Side-Chain Recognition in a Minibinder for a Leptospira MarR Family Protein

The target was a MarR family protein from Leptospira, or possibly one domain of it. Proteins of this family typically regulate transcription.

Target sequence: MNGLELFPEQWFVLVRLMKQPGCSQSDLGRDFDDRPSMARALRNMEEKGWIKIQSDPEDKRKNQVYPTKKGSEIYQLMVSVVTEERKRMFKKLSAQDFKTFKRIIDQIYEESLD

Starting design, a minibinder of 91 residues: SNKEEIESLVKRLKIIIIAQDALIYLKDVLGEEVDEETVRRVIHLFNLTLNRLKRALKESDDDDDDIKKIKRTIRDLKFAFNEFKITMFDN

Predicted structure:
């Protein structure tokens, strides 16, 4: 899947919109320390035709963001890329390896509470 | 040093992201049921580590090129973390 270039924030926006189309710009930016960066990403994605933004005349933070057909197609291509990378990373791990992995996570978590 | 602590905490966040990717693989690729308590524990570990990292960064020089690169890395890791939360709790 060479030639498909997304920044991490653009990928996040697409993932979020596939789950919750019409969410607000404030919802998309909730966890960001850099709202201008999110605003630039949304503008870039709108210019590329991946999203559309329905304006809220009283408050731009309430603008609703939707994926377009093109945005949905980009999402599906990128899902394939991400899925293949995860397969390459994890496919040789056995079911027992994953059980051990979960046990280690639980143990580290219990130690972090002390 | 402060920069060594920051780098160690960033490594820890990256390891947690790998753990998150493994859980996504189990759910989305293998179709396995992933234990919700394990998911919550991984989320909590990320947040604990991120909070320690934010405190350490308050003592750093924002104009240092290494610190700027680390902050961009943290932003990318936060996007991956938020994707994990959406993936694991929204079927």
């Amino acid at each position: 899947m060479n030639g498909l270039e997304l920044f991490p924030e653009q990928w996040f926006v697409l993932v979020r919109l596939m789950k919750q189309p019409g969410c607000s710009q404030s919802d998309l930016g909730r966890d960001f320390d850099d709202r201008p960066s999110m605003a630039r990403a949304l503008r870039n994605m709108e210019e590329k035709g991946w999203i559309k933004i329905q304006s809220d005349p009283e408050d731009k933070r309430k603008n609703q963001v939707y994926p377009t057909k093109k945005g949905s197609e980009i999402y599906q291509l990128m899902v394939s890329v991400v899925t293949e990378e995860r397969k390459r990373m994890f496919k040789k791990l056995s079911a027992q390896d994953f059980k051990t992995f979960k046990r280690i996570i639980d143990q580290i978590y219990e130690e972090s509470l002390d | 040093s402060n920069k060594e602590e920051i780098e160690s905490l960033v490594k820890r966040l990256k390891i947690i992201i790998i753990a998150q990717d493994a859980l996504i693989y189990l759910k989305d690729v293998l179709g396995e049921e992933v234990d919700e308590e394990t998911v919550r524990r991984v989320i909590h570990l990320f947040n604990l580590t991120l909070n320690r990292l934010k405190r350490a960064l308050k003592e750093s020089d924002d104009d240092d090129d290494d610190i700027k690169k680390i902050k961009r890395t943290i932003r990318d890791l936060k996007f991956a973390f938020n994707e994990f939360k959406i993936t694991m709790f929204d079927n």

The site was mostly helical and met three binder helices. Binder helix 1 lay against the target's Arg86, Phe90, Phe98 and Phe101, helix 2 against the target stretch from Lys102 to Glu110, and helix 3 against the target's Pro8, Phe12, Phe32 and their neighbours. All structures and binding outcomes described here were computed, and none was measured. Each trial made two mutations in the binder and was compared with the parent sequence, the best design up to that point.

Trial 1. With Ala19 to Lys and Leu26 to Ala, binding was expected to be weaker than that of the parent sequence, which was retained. Both positions kept their partners, binder Lys19 touching target Phe101 and binder Ala26 touching target Phe98, although binder Tyr25 lost Phe98 as other residues reached it. A charge beside an aromatic patch and a shortened hydrophobic side chain were both plausible costs.

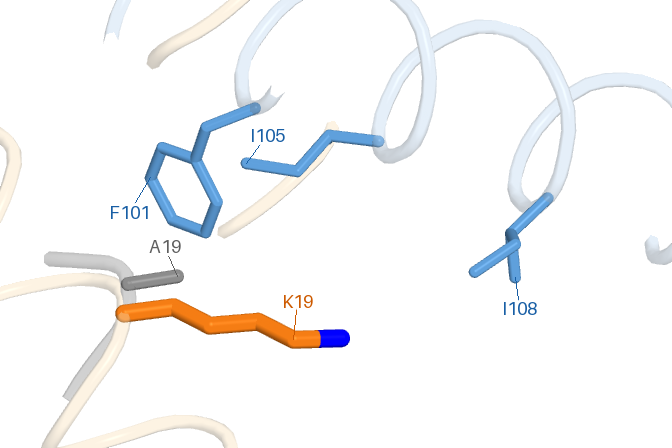
Ala19 to Lys near target Phe101, Ile105 and Ile108, with the old side chain in gray, the new one in orange and target residues in blue. Throughout, dashed lines are the polar contacts of just the one model drawn; the discussion ignores those that don't recur across predictions.

Trial 2. Changing Asp21 to Met and Arg41 to Val was predicted to decrease affinity, and neither was kept. On helix 1, Met21 added contact with target Met89 but gave up the salt bridge to target Arg86. On helix 2, Val41 still touched target Tyr109 but could not pair with target Asp106 or Glu110. The added nonpolar contact apparently did not repay the lost charge pairing.

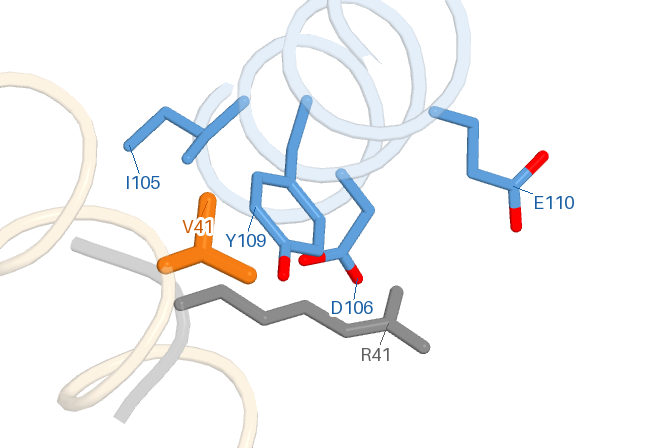
Arg41 to Val beside target Ile105, Asp106, Tyr109 and Glu110.

Trial 3. The variant with Ala19 to Trp and Ile24 to Asp was modelled to bind about as well as the parent sequence, which stayed in place. Binder Trp19 reached beyond target Phe101 to Ile105 and Ile108. Binder Asp24 formed a salt bridge with target Arg86, but binder Glu83 lost its own, so one acid had in effect replaced another. The wider hydrophobic contact brought no evident net benefit.

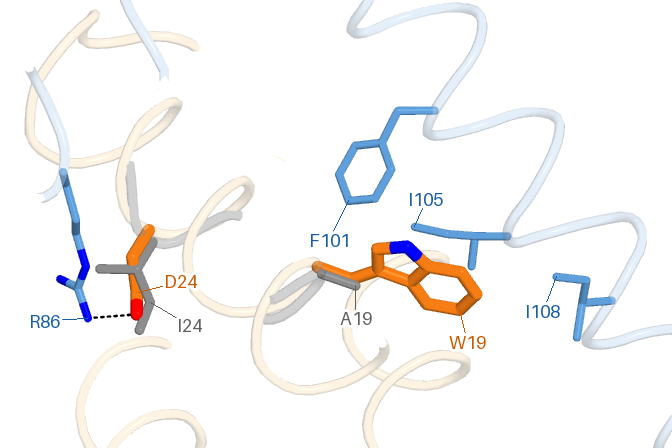
Ala19 to Trp and Ile24 to Asp with target Arg86, Phe101, Ile105 and Ile108.

Trial 4. Val29 to Ala with Phe79 to Arg gave a large predicted loss of affinity and was discarded. Binder Phe79 had nestled among target Pro8, Glu9, Phe12, Phe32 and Met38, whereas Arg79 retained only Glu9, with which it formed a salt bridge. Binder Ala29 no longer reached target Lys87. Packing thus thinned on two helices at once, and the cost could not be assigned to either alone.

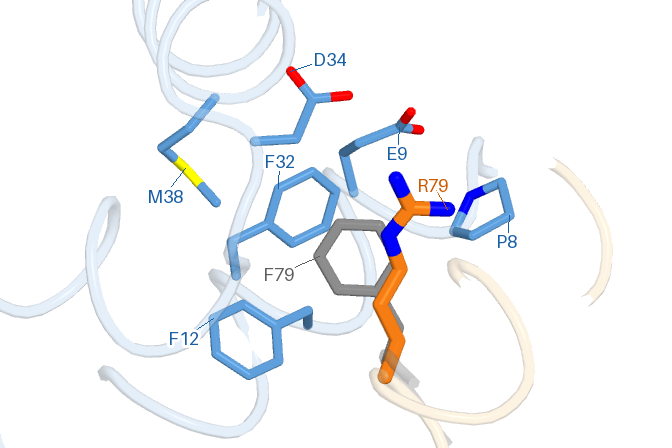
Phe79 to Arg among target Pro8, Glu9, Phe12, Phe32, Asp34 and Met38.

Trial 5. With Ala19 to Leu and Arg41 to Met, the binder was expected to bind less tightly, so the parent sequence stood. Binder Leu19 added target Ile105 to its contact with Phe101. Binder Met41 only grazed target Lys102 and Asp106, having lost the arginine's salt bridges and its contact with target Tyr109. As in trial 2, a neutral residue facing this acidic patch accompanied a poorer result.

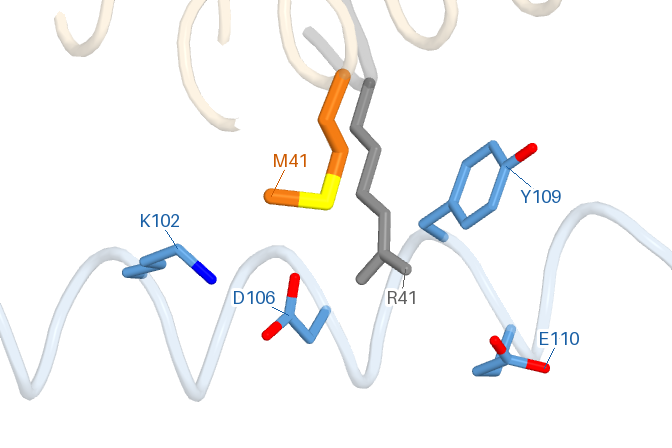
Arg41 to Met near target Lys102, Asp106, Tyr109 and Glu110.

Trial 6. The affinity predicted for Ala19 to Leu with Asp90 to Asn roughly equalled that of the parent sequence, and the pair was not adopted. Binder Leu19 again touched target Phe101 and Ile105, while the binder's loop residue 90 lost only glancing contacts with target Lys19 and Gln20. Since Leu19 appeared harmless here, Met41 was the likelier cause of the loss in trial 5.

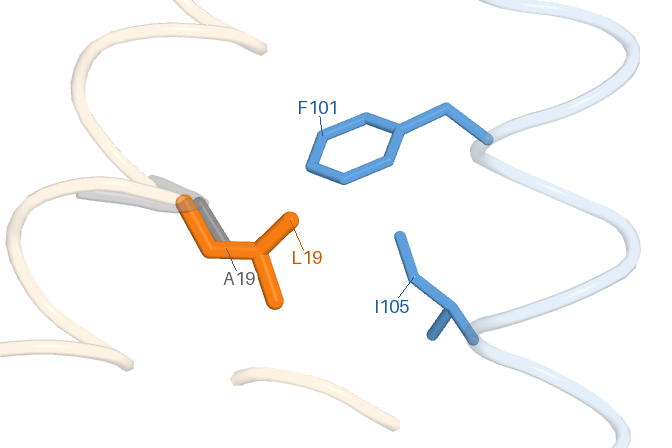
Ala19 to Leu against target Phe101 and Ile105.

Trial 7. For Leu45 to Met with Ile86 to Arg, binding was expected to be weaker, and both were dropped. Binder Met45 preserved the leucine's contacts with target Ile108 and Tyr109. On helix 3, however, the new arginine touched target Val15 in place of Phe12, Arg16 and Lys19. Repulsion from the two basic target residues was a reasonable explanation, though the methionine might have contributed.

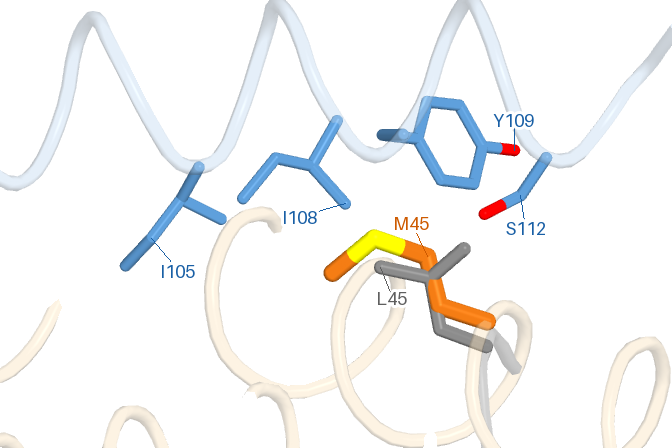
Leu45 to Met beside target Ile105, Ile108, Tyr109 and Ser112.

Trial 8. Together, Leu26 to Phe and Phe79 to Arg left predicted affinity essentially unaltered and were not carried forward. Binder Arg79 again abandoned most of the phenylalanine's contacts, this time keeping only target Pro8. Binder Phe26 extended from target Phe98 to Leu93 and Phe101, and binder Leu23 gained target Phe101 and Ile105. Better packing on helix 1 may have offset the loss on helix 3, or Ala29 may have mattered considerably in trial 4.

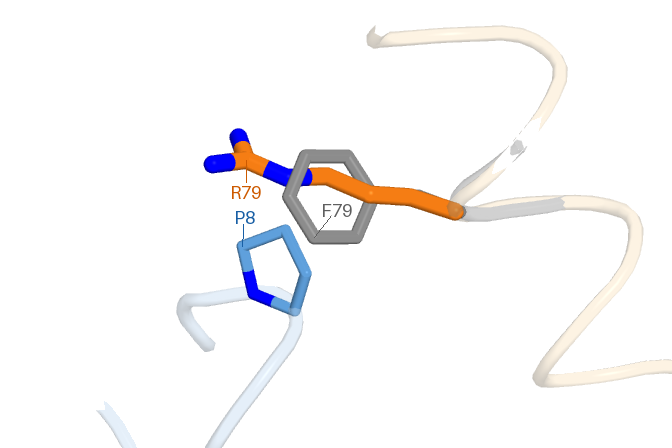
Phe79 to Arg near target Pro8, with the old binder superimposed on the new pose.

Trial 9. The variant with Arg41 to Lys and Phe79 to Tyr was modelled to bind better and became the parent sequence. Binder Lys41 kept the salt bridge to target Asp106 and the contact with Tyr109, though not the bridge to Glu110. Binder Tyr79 retained all the phenylalanine's partners. Elsewhere, binder Asp35 paired with target Lys102, binder Asp90 paired with target Lys19, and binder Leu23 met target Phe101. Both mutations conserved the local chemistry, and their own contacts did not explain the gain.

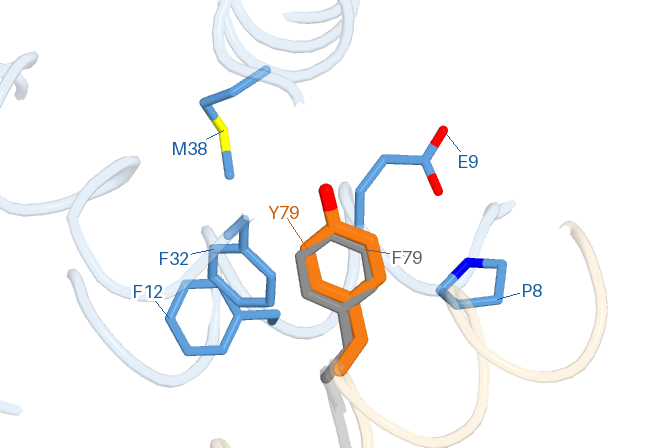
Phe79 to Tyr among target Pro8, Glu9, Phe12, Phe32 and Met38.

Trial 10. Leu48 to His with Ile86 to Val gave approximate parity in predicted affinity, leaving the parent sequence unchanged. Binder His48 rested against target Ser112, which the leucine had only brushed. The shorter binder Val86 kept target Arg16 and Lys19 but lost Phe12, and binder Asp35 lost its salt bridge. These exchanges seemed either minor or mutually cancelling.

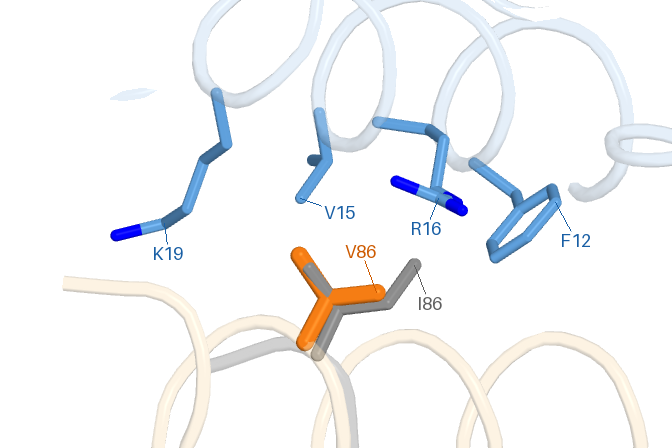
Ile86 to Val near target Phe12, Val15, Arg16 and Lys19.

Trial 11. With Ala22 to Tyr and Asn82 to Gly, the binder was expected to bind more tightly, and both mutations were carried forward. Binder Ala22 had touched target Phe90 and Phe101, and the tyrosine also reached Leu93 and Phe98. Binder Gly82 largely surrendered the asparagine's contacts with target Phe12 and Phe32. An aromatic ring filling space in a hydrophobic cluster was the more likely source of the gain, although it was not tested alone.

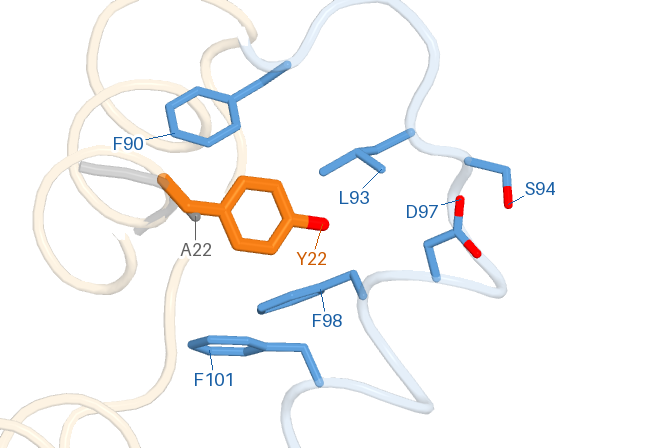
Ala22 to Tyr among target Phe90, Leu93, Ser94, Asp97, Phe98 and Phe101.

Trial 12. The predicted affinity conferred by Ser8 to Ala and Ile86 to Glu about matched that of the parent sequence, so neither was kept. Binder position 8 had no lasting target contact in either form. Binder Glu86 stayed against target Phe12, formed a salt bridge with Arg16 and made a backbone hydrogen bond with Lys19. An acid seemed to suit this basic patch better than arginine had, without improving on isoleucine.

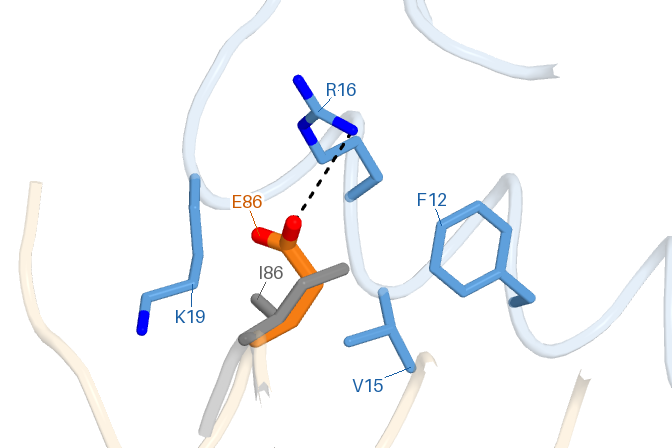
Ile86 to Glu beside target Phe12, Val15, Arg16 and Lys19.

Trial 13. For Ile43 to Ala with His44 to Phe, binding was expected to be stronger, and this variant became the parent sequence. Binder position 43 made no persistent target contact before or after. Binder Phe44 kept target Tyr109 and exchanged the histidine's hydrogen bond to Ser112 for contact with Leu113. A nonpolar ring probably suited those hydrophobic neighbours, though an indirect effect of Ala43 remained possible.

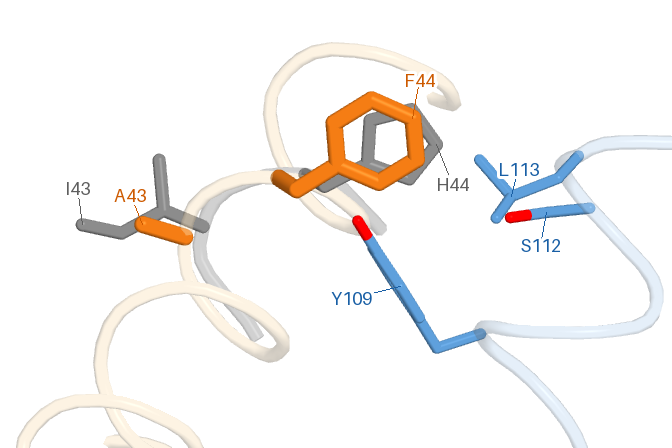
His44 to Phe and Ile43 to Ala, with target Tyr109, Ser112 and Leu113.

Trial 14. The mutations Leu48 to Ile and Arg75 to Met were predicted to make little difference to affinity and were not adopted. Binder Ile48, like the leucine, merely skimmed target Ser112. Binder Met75 traded the salt bridge to target Asp34 for nonpolar contact with Phe32, apparently an even exchange.

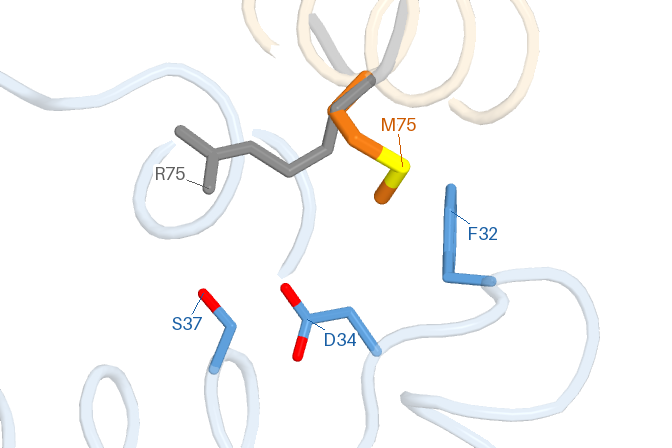
Arg75 to Met near target Phe32, Asp34 and Ser37.

Trial 15. The variant with Tyr22 to Arg and Leu48 to Val was modelled to bind far worse and was set aside. Binder Arg22 kept target Phe90 and Phe98 but lost Leu93 and Phe101, and binder Ile18 and Leu23 also lost their contacts with this cluster. Binder Val48 remained marginal at target Ser112. Because position 48 had tolerated other substitutions, replacing the ring with a charge among hydrophobic residues was the probable cause.

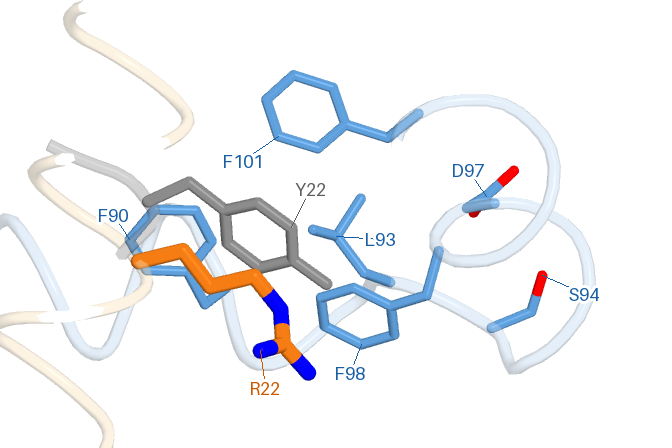
Tyr22 to Arg among target Phe90, Leu93, Ser94, Asp97, Phe98 and Phe101.

Trial 16. Phe44 to Leu with Glu83 to Gln gave a predicted loss of affinity, and the parent sequence was retained. Binder Leu44 touched target Tyr109 but fell short of Leu113. Binder Gln83 preserved the hydrogen bond to target Trp11 and the packing against Trp11 and Val15, but lacked the charge to pair with target Arg86. Either missing interaction could have accounted for the result.

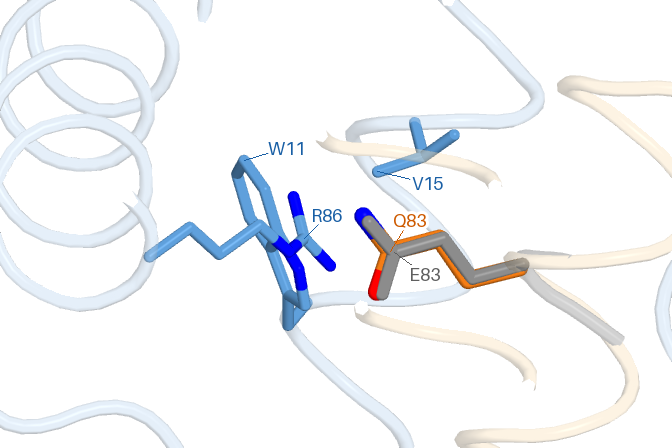
Glu83 to Gln beside target Trp11, Val15 and Arg86.

Trial 17. With Glu59 to Lys and Arg75 to Leu, the binder was expected to bind about as tightly as before, and neither was kept. Binder position 59 stayed clear of the target. Binder Leu75 touched target Asp34 without the former salt bridge, which, as in trial 14, appeared dispensable.

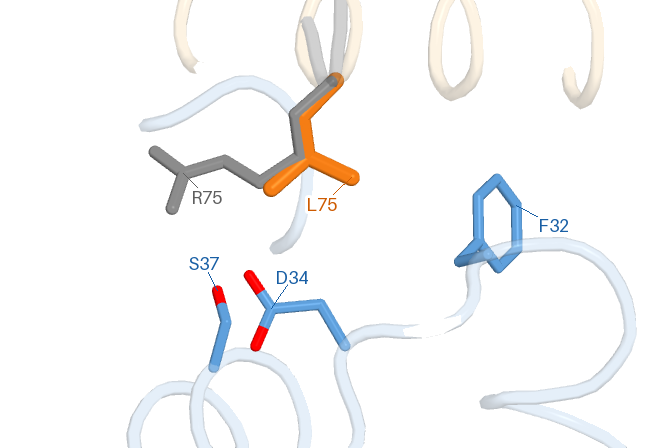
Arg75 to Leu near target Phe32, Asp34 and Ser37.

The best design overall came from trial 13 and carried Ala22 to Tyr, Arg41 to Lys, Ile43 to Ala, His44 to Phe, Phe79 to Tyr and Asn82 to Gly. It was predicted to bind far better than the starting design, and its interface was modelled with confidence.

Final sequence: SNKEEIESLVKRLKIIIIAQDYLIYLKDVLGEEVDEETVRKVAFLFNLTLNRLKRALKESDDDDDDIKKIKRTIRDLKYAFGEFKITMFDN

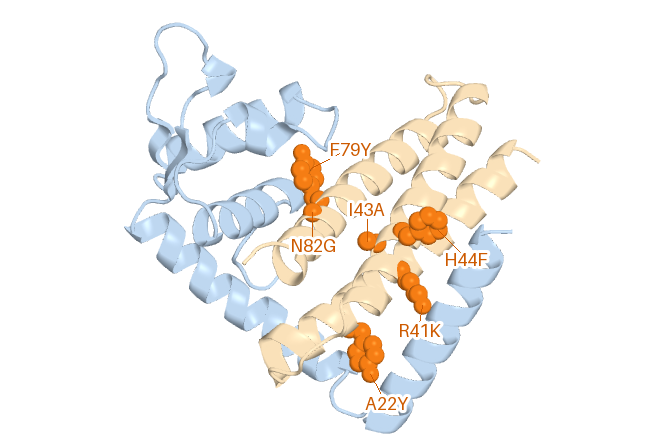
The whole final complex, with the target in pale blue, the binder in pale orange and side chains that differ from the start as orange spheres.

Although no mutation was tested singly, the predictions favored an aromatic side chain on each binder helix. These were Tyr22 in the target cluster of Phe90, Leu93, Phe98 and Phe101, Phe44 against target Tyr109 and Leu113, and Tyr79 among target Pro8, Phe12, Phe32 and Met38. Hydrophobic residues at binder positions 23, 26, 29 and 45 supported them. Around this packing, the predictions favored a positive charge at binder position 41 facing target Asp106, and acids at binder positions 21 and 83 facing target Arg86. Binder positions 48 and 75 were permissive, position 86 accepted isoleucine, valine or glutamate, and extra bulk at position 19 brought no clear gain. The changes to avoid, on these predictions, were arginine at binder position 22 above all, a neutral residue at 41, arginine at 86, and the shortening of hydrophobic contact residues. Arginine at 79 was also a risk, since it shed most of the ring's contacts and broke even only alongside added packing elsewhere.